The site on this universal stress protein poses a mixed chemical problem: hydrophobic side chains lie among charged and polar ones, spread over helices, strands and loops. A binder has to cover the greasy parts without leaving buried polar groups unpaired. All structures and outcomes here were computed, and none was measured.

Target sequence: MKAPNLVLLTDFSPLSKVAMLYALKMAAPLGANFTILNIVRVDGIPKANLKTRQLEKTISQIAQEEGDNLVAELRAQVKGNYTLTFKPVKARTVSEMVRKYVSNNPTNMVVMGLQGASALKKSAG

Starting nanobody, numbered sequentially like the target: QVQLQESGGGLVQPGGSLTLSCAASGYISSTYIMGWFRQAPGKENEGVAAINYDGTIITYADSVKGRFTISRDNAKDTVYLRMNSLKPEDTAIYYCASLPLDTSGGDAKDYWGQGTQVTVSS

The two are predicted to dock like this:
């Protein structure tokens, strides 16, 4: 039987981490291949000005390290013969990110937290 | 709504030191980073330093490594940039920014201060 391929979505929120941990605990015993996806900010997306040109570089540097730390954290908590990788994807939406990845990569399941994104004031109320 | 206010800029001689502060008002999510950016006249802006929410991840531009230190005090909602061994090429307007790590929700926003001038000249 082929090892299942699972895509795990993260916005680095606690909810997304809980969802990823659950998926690992359920599918790691099957020797699953896990890929964690995160949206990479796209250059020139609205309000383009001189300040925005450097934002994506700075954000991407920290996001990559957050992703590497996330992989290490999850591997420390879930033992087994499975693969776990972090892959940023240039996209504006979760749907676009998933479509871009799945179109070129065999995928059996996509796992996400209920709030697929963090917002400073979106949930105020 | 988040508002950022930089302070601590000024005129300093080469080799001198300054510490910039960025006070934030309003709620900032733990998935935002704080950063310092600068723009000299006639040049593109550049990222100077950035720090994640709990301070465990820090980046610096190569041009300032070993001379500048970013830190934050979440109890005061303030980010600092300690600048040592200042050079004339560090002359610029310095901007504080609060930036989301993830924009998948479509309603995350970048927040910017108004800037503070740093001039390094003899």
């Amino acid at each position: 039987m082929k090892a299942p391929n699972l895509v795990l979505l993260t916005d680095f929120s606690p909810l997304s981490k809980v969802a990823m941990l659950y998926a690992l605990k359920m599918a790691a015993p099957l020797g699953a291949n896990f890929t964690i996806l995160n949206i990479v900010r796209v250059d020139g997306i609205p309000k383009a000005n001189l300040k925005t040109r450097q934002l994506e570089k700075t954000i991407s540097q920290i996001a990559q390290e957050e992703g590497d730390n996330l992989v290490a954290e999850l591997r420390a908590q879930v033992k087994g013969n499975y693969t776990l990788t972090f892959k940023p994807v240039k996209a504006r939406t979760v749907s676009e990110m998933v479509r871009k990845y799945v179109s070129n990569n065999p995928t059996n399941m996509v796992v996400m937290g209920l709030q697929g994104a963090s917002a400073l004031k979106k949930s105020a109320g | 709504q988040v508002q950022l206010q930089e302070s601590g800029g000024g005129l300093v001689q080469p080799g001198g030191s300054l510490t910039l502060s960025c006070a934030a008002s309003g709620y900032i999510s733990s998935t935002y980073i704080m950063g310092w950016f600068r723009q000299a006249p006639g040049k593109e802006n550049e990222g100077v330093a950035a720090i994640n929410y709990d301070g465990t991840i820090i980046t610096y531009a190569d041009s300032v490594k070993g001379r500048f230190t970013i830190s934050r005090d979440n109890a005061k909602d303030t980010v600092y940039l300690r600048m040592n061994s200042l050079k004339p090429e560090d002359t610029a307007i310095y901007y504080c920014a609060s930036l989301p790590l993830d924009t998948s929700g479509g309603d995350a926003k970048d927040y910017w201060g108004q800037g503070t001038q740093v001039t390094v000249s003899s």

## Mutant 1: positions 29, 31 and 107

This mutant had methionine in place of Ser29, tyrosine in place of Thr31 and leucine in place of Asp107. In CDR1, Ser29 had no steady partner and Thr31 rested against target Phe12 and Ser13; in CDR3, Asp107 grazed target Ala119.

The predicted consequence for complex formation was a large loss. No reliable pose emerged. Tyrosine may have crowded position 31, but no single substitution could be blamed.

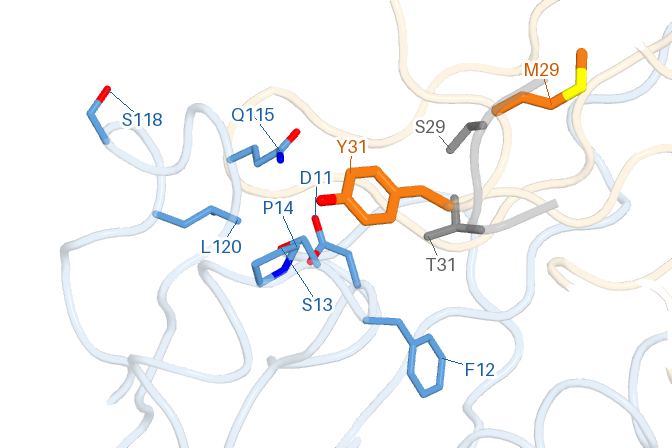
Tyrosine in place of Thr31 and methionine in place of Ser29 near target Phe12 and Ser13, with old side chains gray, new ones orange and target residues blue. In every panel, a dashed line is a polar contact in that particular model; the text goes by what most predictions agree on, which may be fewer bonds.

## Mutant 2: position 101

Valine went in place of Leu101, a CDR3 residue touching target Phe12, Ile62, Ala63 and Glu66.

At a quick pass, this seemed to hurt predicted binding badly. The binder could not be placed with confidence. The shorter, beta-branched valine probably could not span the target's loop and helix.

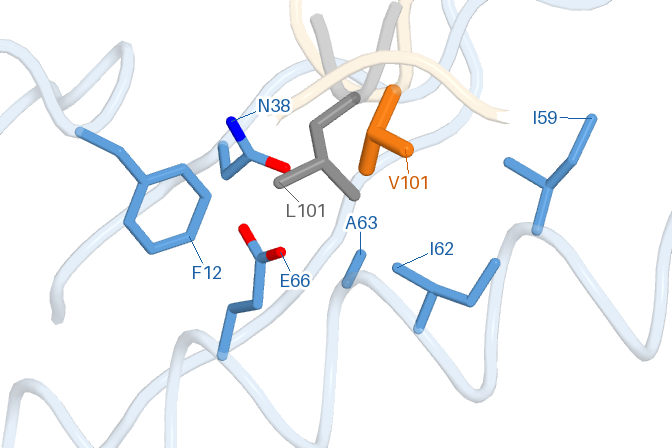
Valine in place of Leu101 near target Phe12, Ile62, Ala63 and Glu66.

## Mutant 3: positions 28, 31 and 101

Next came phenylalanine in place of Ile28, lysine in place of Thr31 and methionine in place of Leu101. Ile28 in CDR1 had no lasting contact, while the other two shared target Phe12.

The computed binding call was a large loss, with no dependable pose. Disturbing both partners of target Phe12 was a plausible cause.

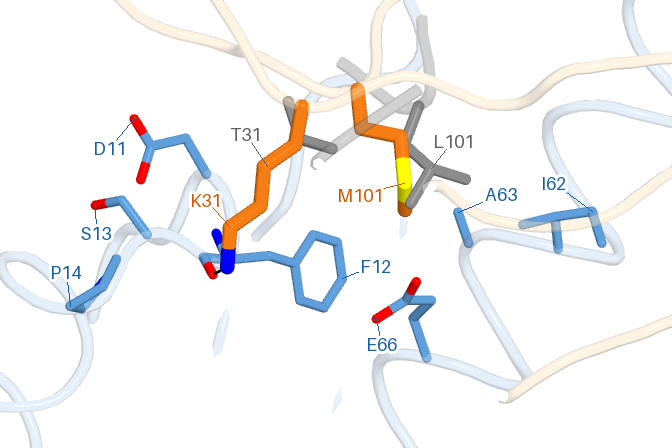
Methionine in place of Leu101 and lysine in place of Thr31 near target Phe12, Ser13 and Glu66.

## Mutant 4: position 111

Leucine went in place of Tyr111, a CDR3 residue without a steady target contact.

With leucine in the binder, predicted affinity fell sharply, and the pose became uncertain. The contacts did not explain this; the ring may have supported the loop itself.

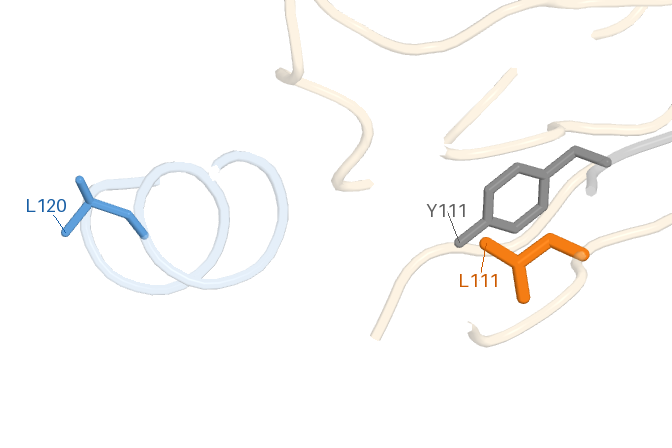
Leucine in place of Tyr111, shown with target Leu120.

## Mutant 5: position 32

Phenylalanine in place of Tyr32 removed a hydroxyl from a CDR1 residue that made no consistent target contact.

The modelled consequence for complex formation was a loss. With no trustworthy pose, the contacts offered no explanation. The starting design remained the running best.

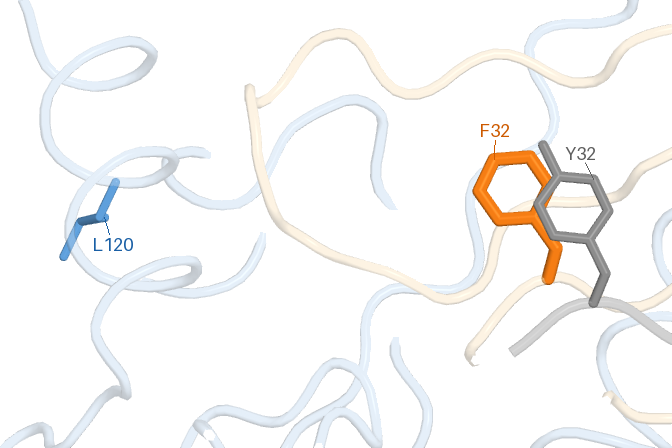
Phenylalanine in place of Tyr32, shown with target Leu120.

## Mutant 6: position 102

Serine went in place of Asp102 in CDR3, which lay against target Asp11, another negative side chain.

On a quick look, this seemed to help predicted binding, and it became the running best. The pose shifted, with Ser102 touching target Asp11 and Phe12 and hydrogen bonding to target Asn38. Binder Thr103 gained a backbone-to-backbone hydrogen bond with target Ile39 and contact with target Arg41, while binder Ser104 bonded to the backbone of target Thr10. Removing the charge repulsion probably let CDR3 settle against the strand.

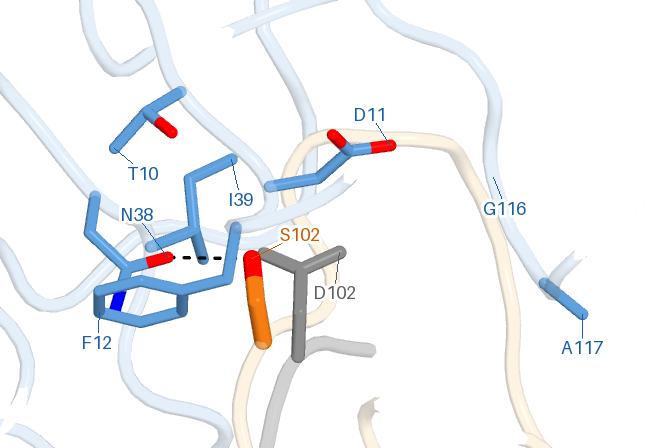
Serine in place of Asp102 near target Asp11, Phe12 and Asn38.

## Mutant 7: positions 103, 104 and 105

CDR3 received tyrosine in place of Thr103, asparagine in place of Ser104 and serine in place of Gly105. Thr103 had engaged target Ile39 and Arg41. Ser104 had hydrogen bonded to target Asn38 and the Thr10 and Ile39 backbones, and touched target Asp11 and Leu114. Gly105 had only brushed the surface.

The predicted binding call was a gain, and all three were carried forward. Tyr103 kept the backbone bond and lay against target Ile39, Arg41 and Ile45. Asn104 bonded to the target backbone at Thr10, Leu37 and Ile39, while Ser105 stayed peripheral. The ring's broader surface and the amide's extra reach may both have contributed.

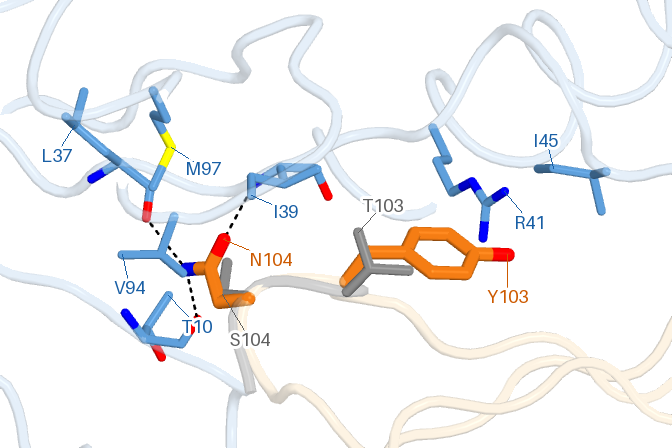
Asparagine in place of Ser104 and tyrosine in place of Thr103 near target Thr10, Leu37, Ile39 and Arg41.

## Mutant 8: position 59

Serine went in place of Thr59, a CDR2 residue resting on the target helix at Gln61 and Ile62.

Once serine was in, predicted affinity rose, making this the running best. Ser59 kept both contacts, added target Thr58 and hydrogen bonded to target Gln61. Losing the methyl group may have freed the hydroxyl to orient better.

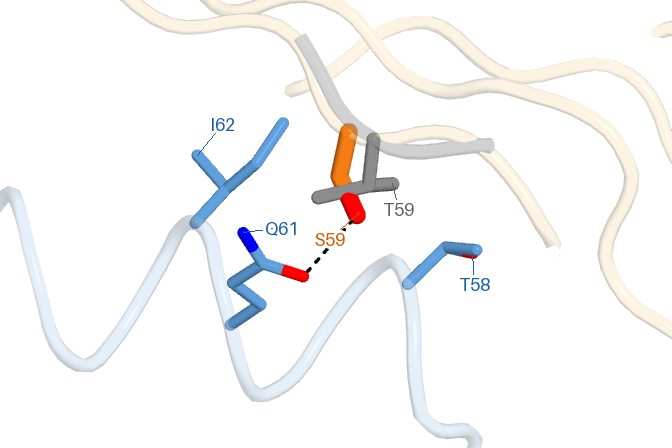
Serine in place of Thr59 near target Thr58, Gln61 and Ile62.

## Mutant 9: position 101

Methionine in place of Leu101 now came alone. The leucine touched target Phe12, Ala63 and Glu66, and its backbone hydrogen bonded to target Asn38.

For complex formation, the expected consequence was a loss. Met101 kept these contacts except target Ala63. Together with the valine result, this suggested that both leucine's length and its shape mattered.

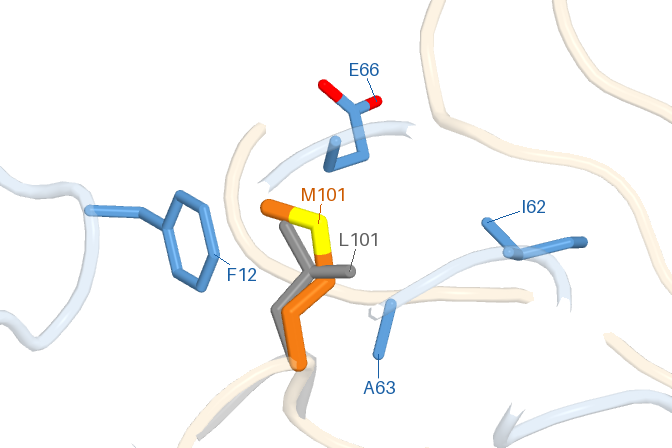
Methionine in place of Leu101 near target Phe12, Ala63 and Glu66.

## Mutant 10: positions 59, 102 and 104

This mutant had threonine in place of Ser59, aspartate in place of Ser102 and serine in place of Asn104. The outgoing residues hydrogen bonded to the target at Gln61, at Thr10 and Asn38, and at Thr10, Leu37 and Ile39, respectively.

In brief, the combination seemed to hurt modelled binding severely. In a shifted pose, Thr59 only skimmed the helix and Ser104 touched target Ile39 without hydrogen bonding. Asp102 bonded to target Asn38 and Ile39 but again sat beside target Asp11. Renewed repulsion and lost bonds probably outweighed new packing elsewhere.

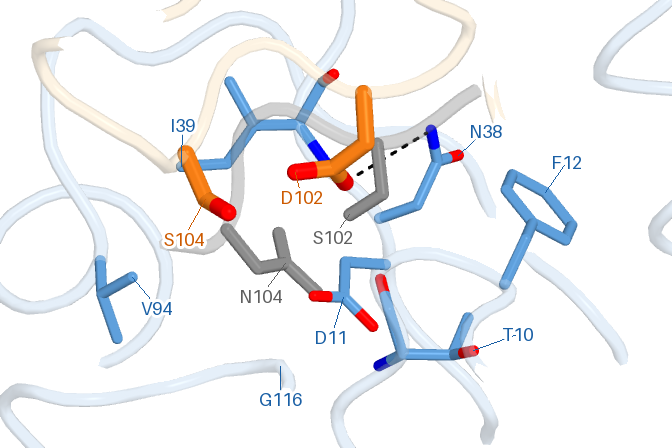
Aspartate in place of Ser102 and serine in place of Asn104 near target Asp11, Asn38 and Ile39.

## Mutant 11: position 108

Aspartate went in place of Ala108, a CDR3 residue with no regular target partner.

The computed call on binding was a large loss. Asp108 only grazed target Ala117 and Ser118, yet the pose moved. Binder Leu101 lost its backbone bond to target Asn38, and framework Phe37 left target Ile59. The new charge may have acted indirectly by reshaping the loop.

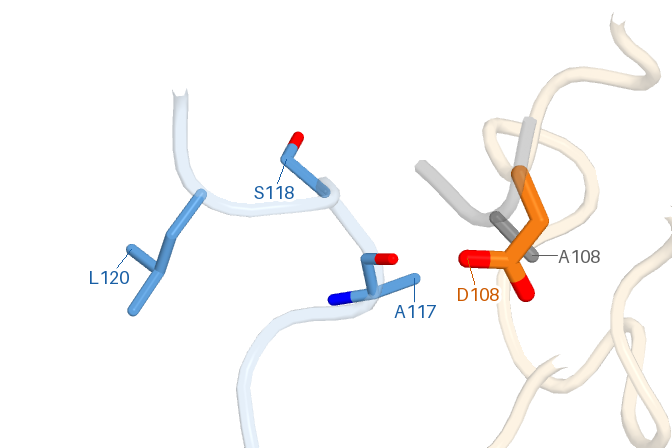
Aspartate in place of Ala108 near target Ala117 and Ser118.

## Mutant 12: position 102

Isoleucine went in place of Ser102, which touched target Asp11 and Phe12 and bonded to target Asn38 and the Thr10 backbone.

With isoleucine there, predicted affinity fell steeply, and no credible pose remained. A branched hydrocarbon cannot replace a hydroxyl's hydrogen bonds, which likely mattered in this polar spot.

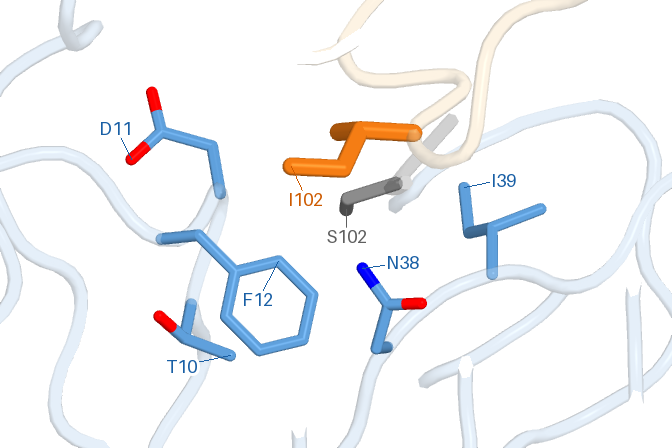
Isoleucine in place of Ser102 near target Thr10, Asp11 and Asn38.

## Mutant 13: position 102

Tyrosine in place of Ser102 altered the same contact with target Thr10, Asp11, Phe12 and Asn38.

The predicted effect on complex formation was a large loss, without a reliable pose. Tyrosine has a hydroxyl too, so the position probably also demanded small size.

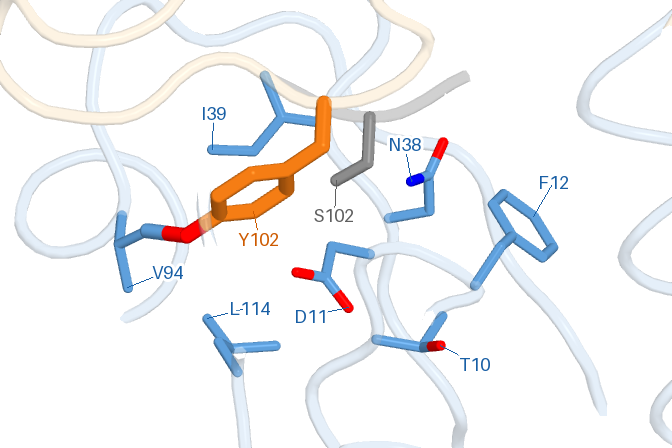
Tyrosine in place of Ser102 near target Asp11, Phe12 and Asn38.

## Mutant 14: positions 57, 59 and 104

Leucine went in place of Ile57, proline in place of Ser59 and serine in place of Asn104. In CDR2, Ile57 had covered target Ile62, Glu65 and Glu66, and Ser59 had bonded to target Gln61. Asn104 had held the target backbone at Thr10, Leu37 and Ile39.

The modelled binding call was a large loss. The pose shifted, Leu57 lost steady contact and Pro59 merely brushed target Thr58. Ser104 bonded to target Thr10, Asn38 and Ile39, but not Leu37. A disrupted CDR2 fit was a plausible cause, though the three effects could not be separated.

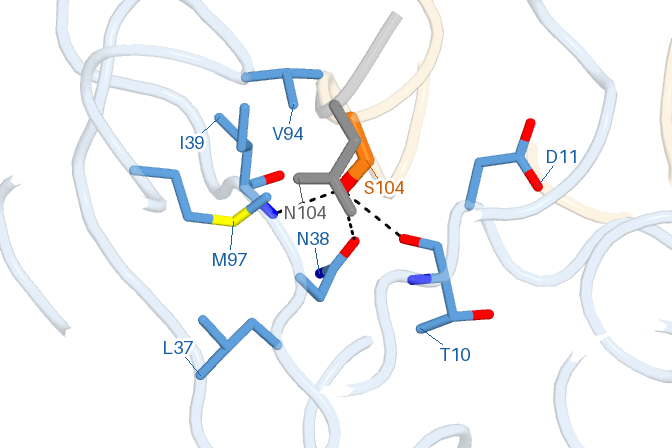
Serine in place of Asn104 near target Thr10, Leu37, Asn38 and Ile39.

## Mutant 15: position 27

Aspartate went in place of Tyr27, a CDR1 residue lightly touching target Lys122.

When aspartate went into the binder, expected affinity fell. Asp27 made no steady contact, despite the lysine's opposite charge. It may have been too short to reach.

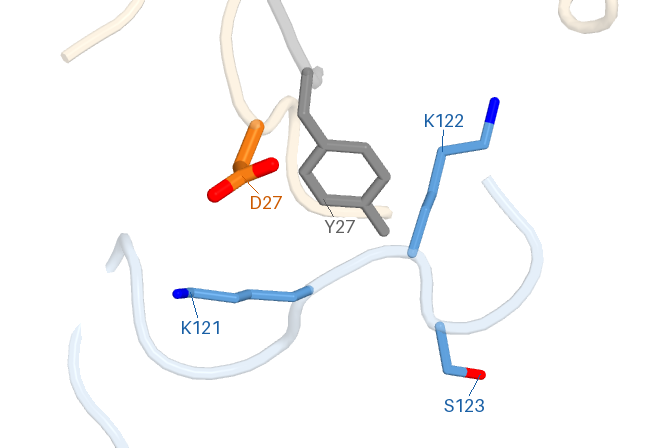
Aspartate in place of Tyr27, shown with target Lys121 and Lys122.

## What the predictions favored

Mutant 8 was the overall best, with predicted binding far better than the start, although its modelled interface was only moderately confident. It carried Ser59, Ser102, Tyr103, Asn104 and Ser105.

Final sequence: QVQLQESGGGLVQPGGSLTLSCAASGYISSTYIMGWFRQAPGKENEGVAAINYDGTIISYADSVKGRFTISRDNAKDTVYLRMNSLKPEDTAIYYCASLPLSYNSGDAKDYWGQGTQVTVSS

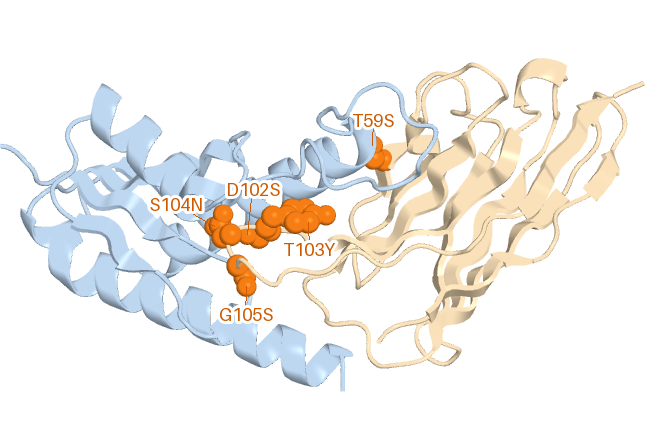
The final complex, with the target pale blue, the binder pale orange and side chains that differ from the start as orange spheres.

The predictions favored a CDR3 that combined packing with backbone hydrogen bonds. That meant leucine at 101, between target Phe12 and the helix, and small, neutral serine at 102 beside target Asp11. An aromatic ring at 103 and an amide at 104 suited the strand around target Ile39, though they were only supported as a group with Ser105. Along the target helix, binder Ile33, Phe37, Ile57 and Leu99 supplied hydrophobic contact, while Asn52 and Ser59 supplied hydrogen bonds.

The predictions argued against negative charge or bulk at 102, valine or methionine at 101, and aspartate at 108. They also favored keeping binder Tyr27, Tyr32 and Tyr111, even though these made little or no contact with the target.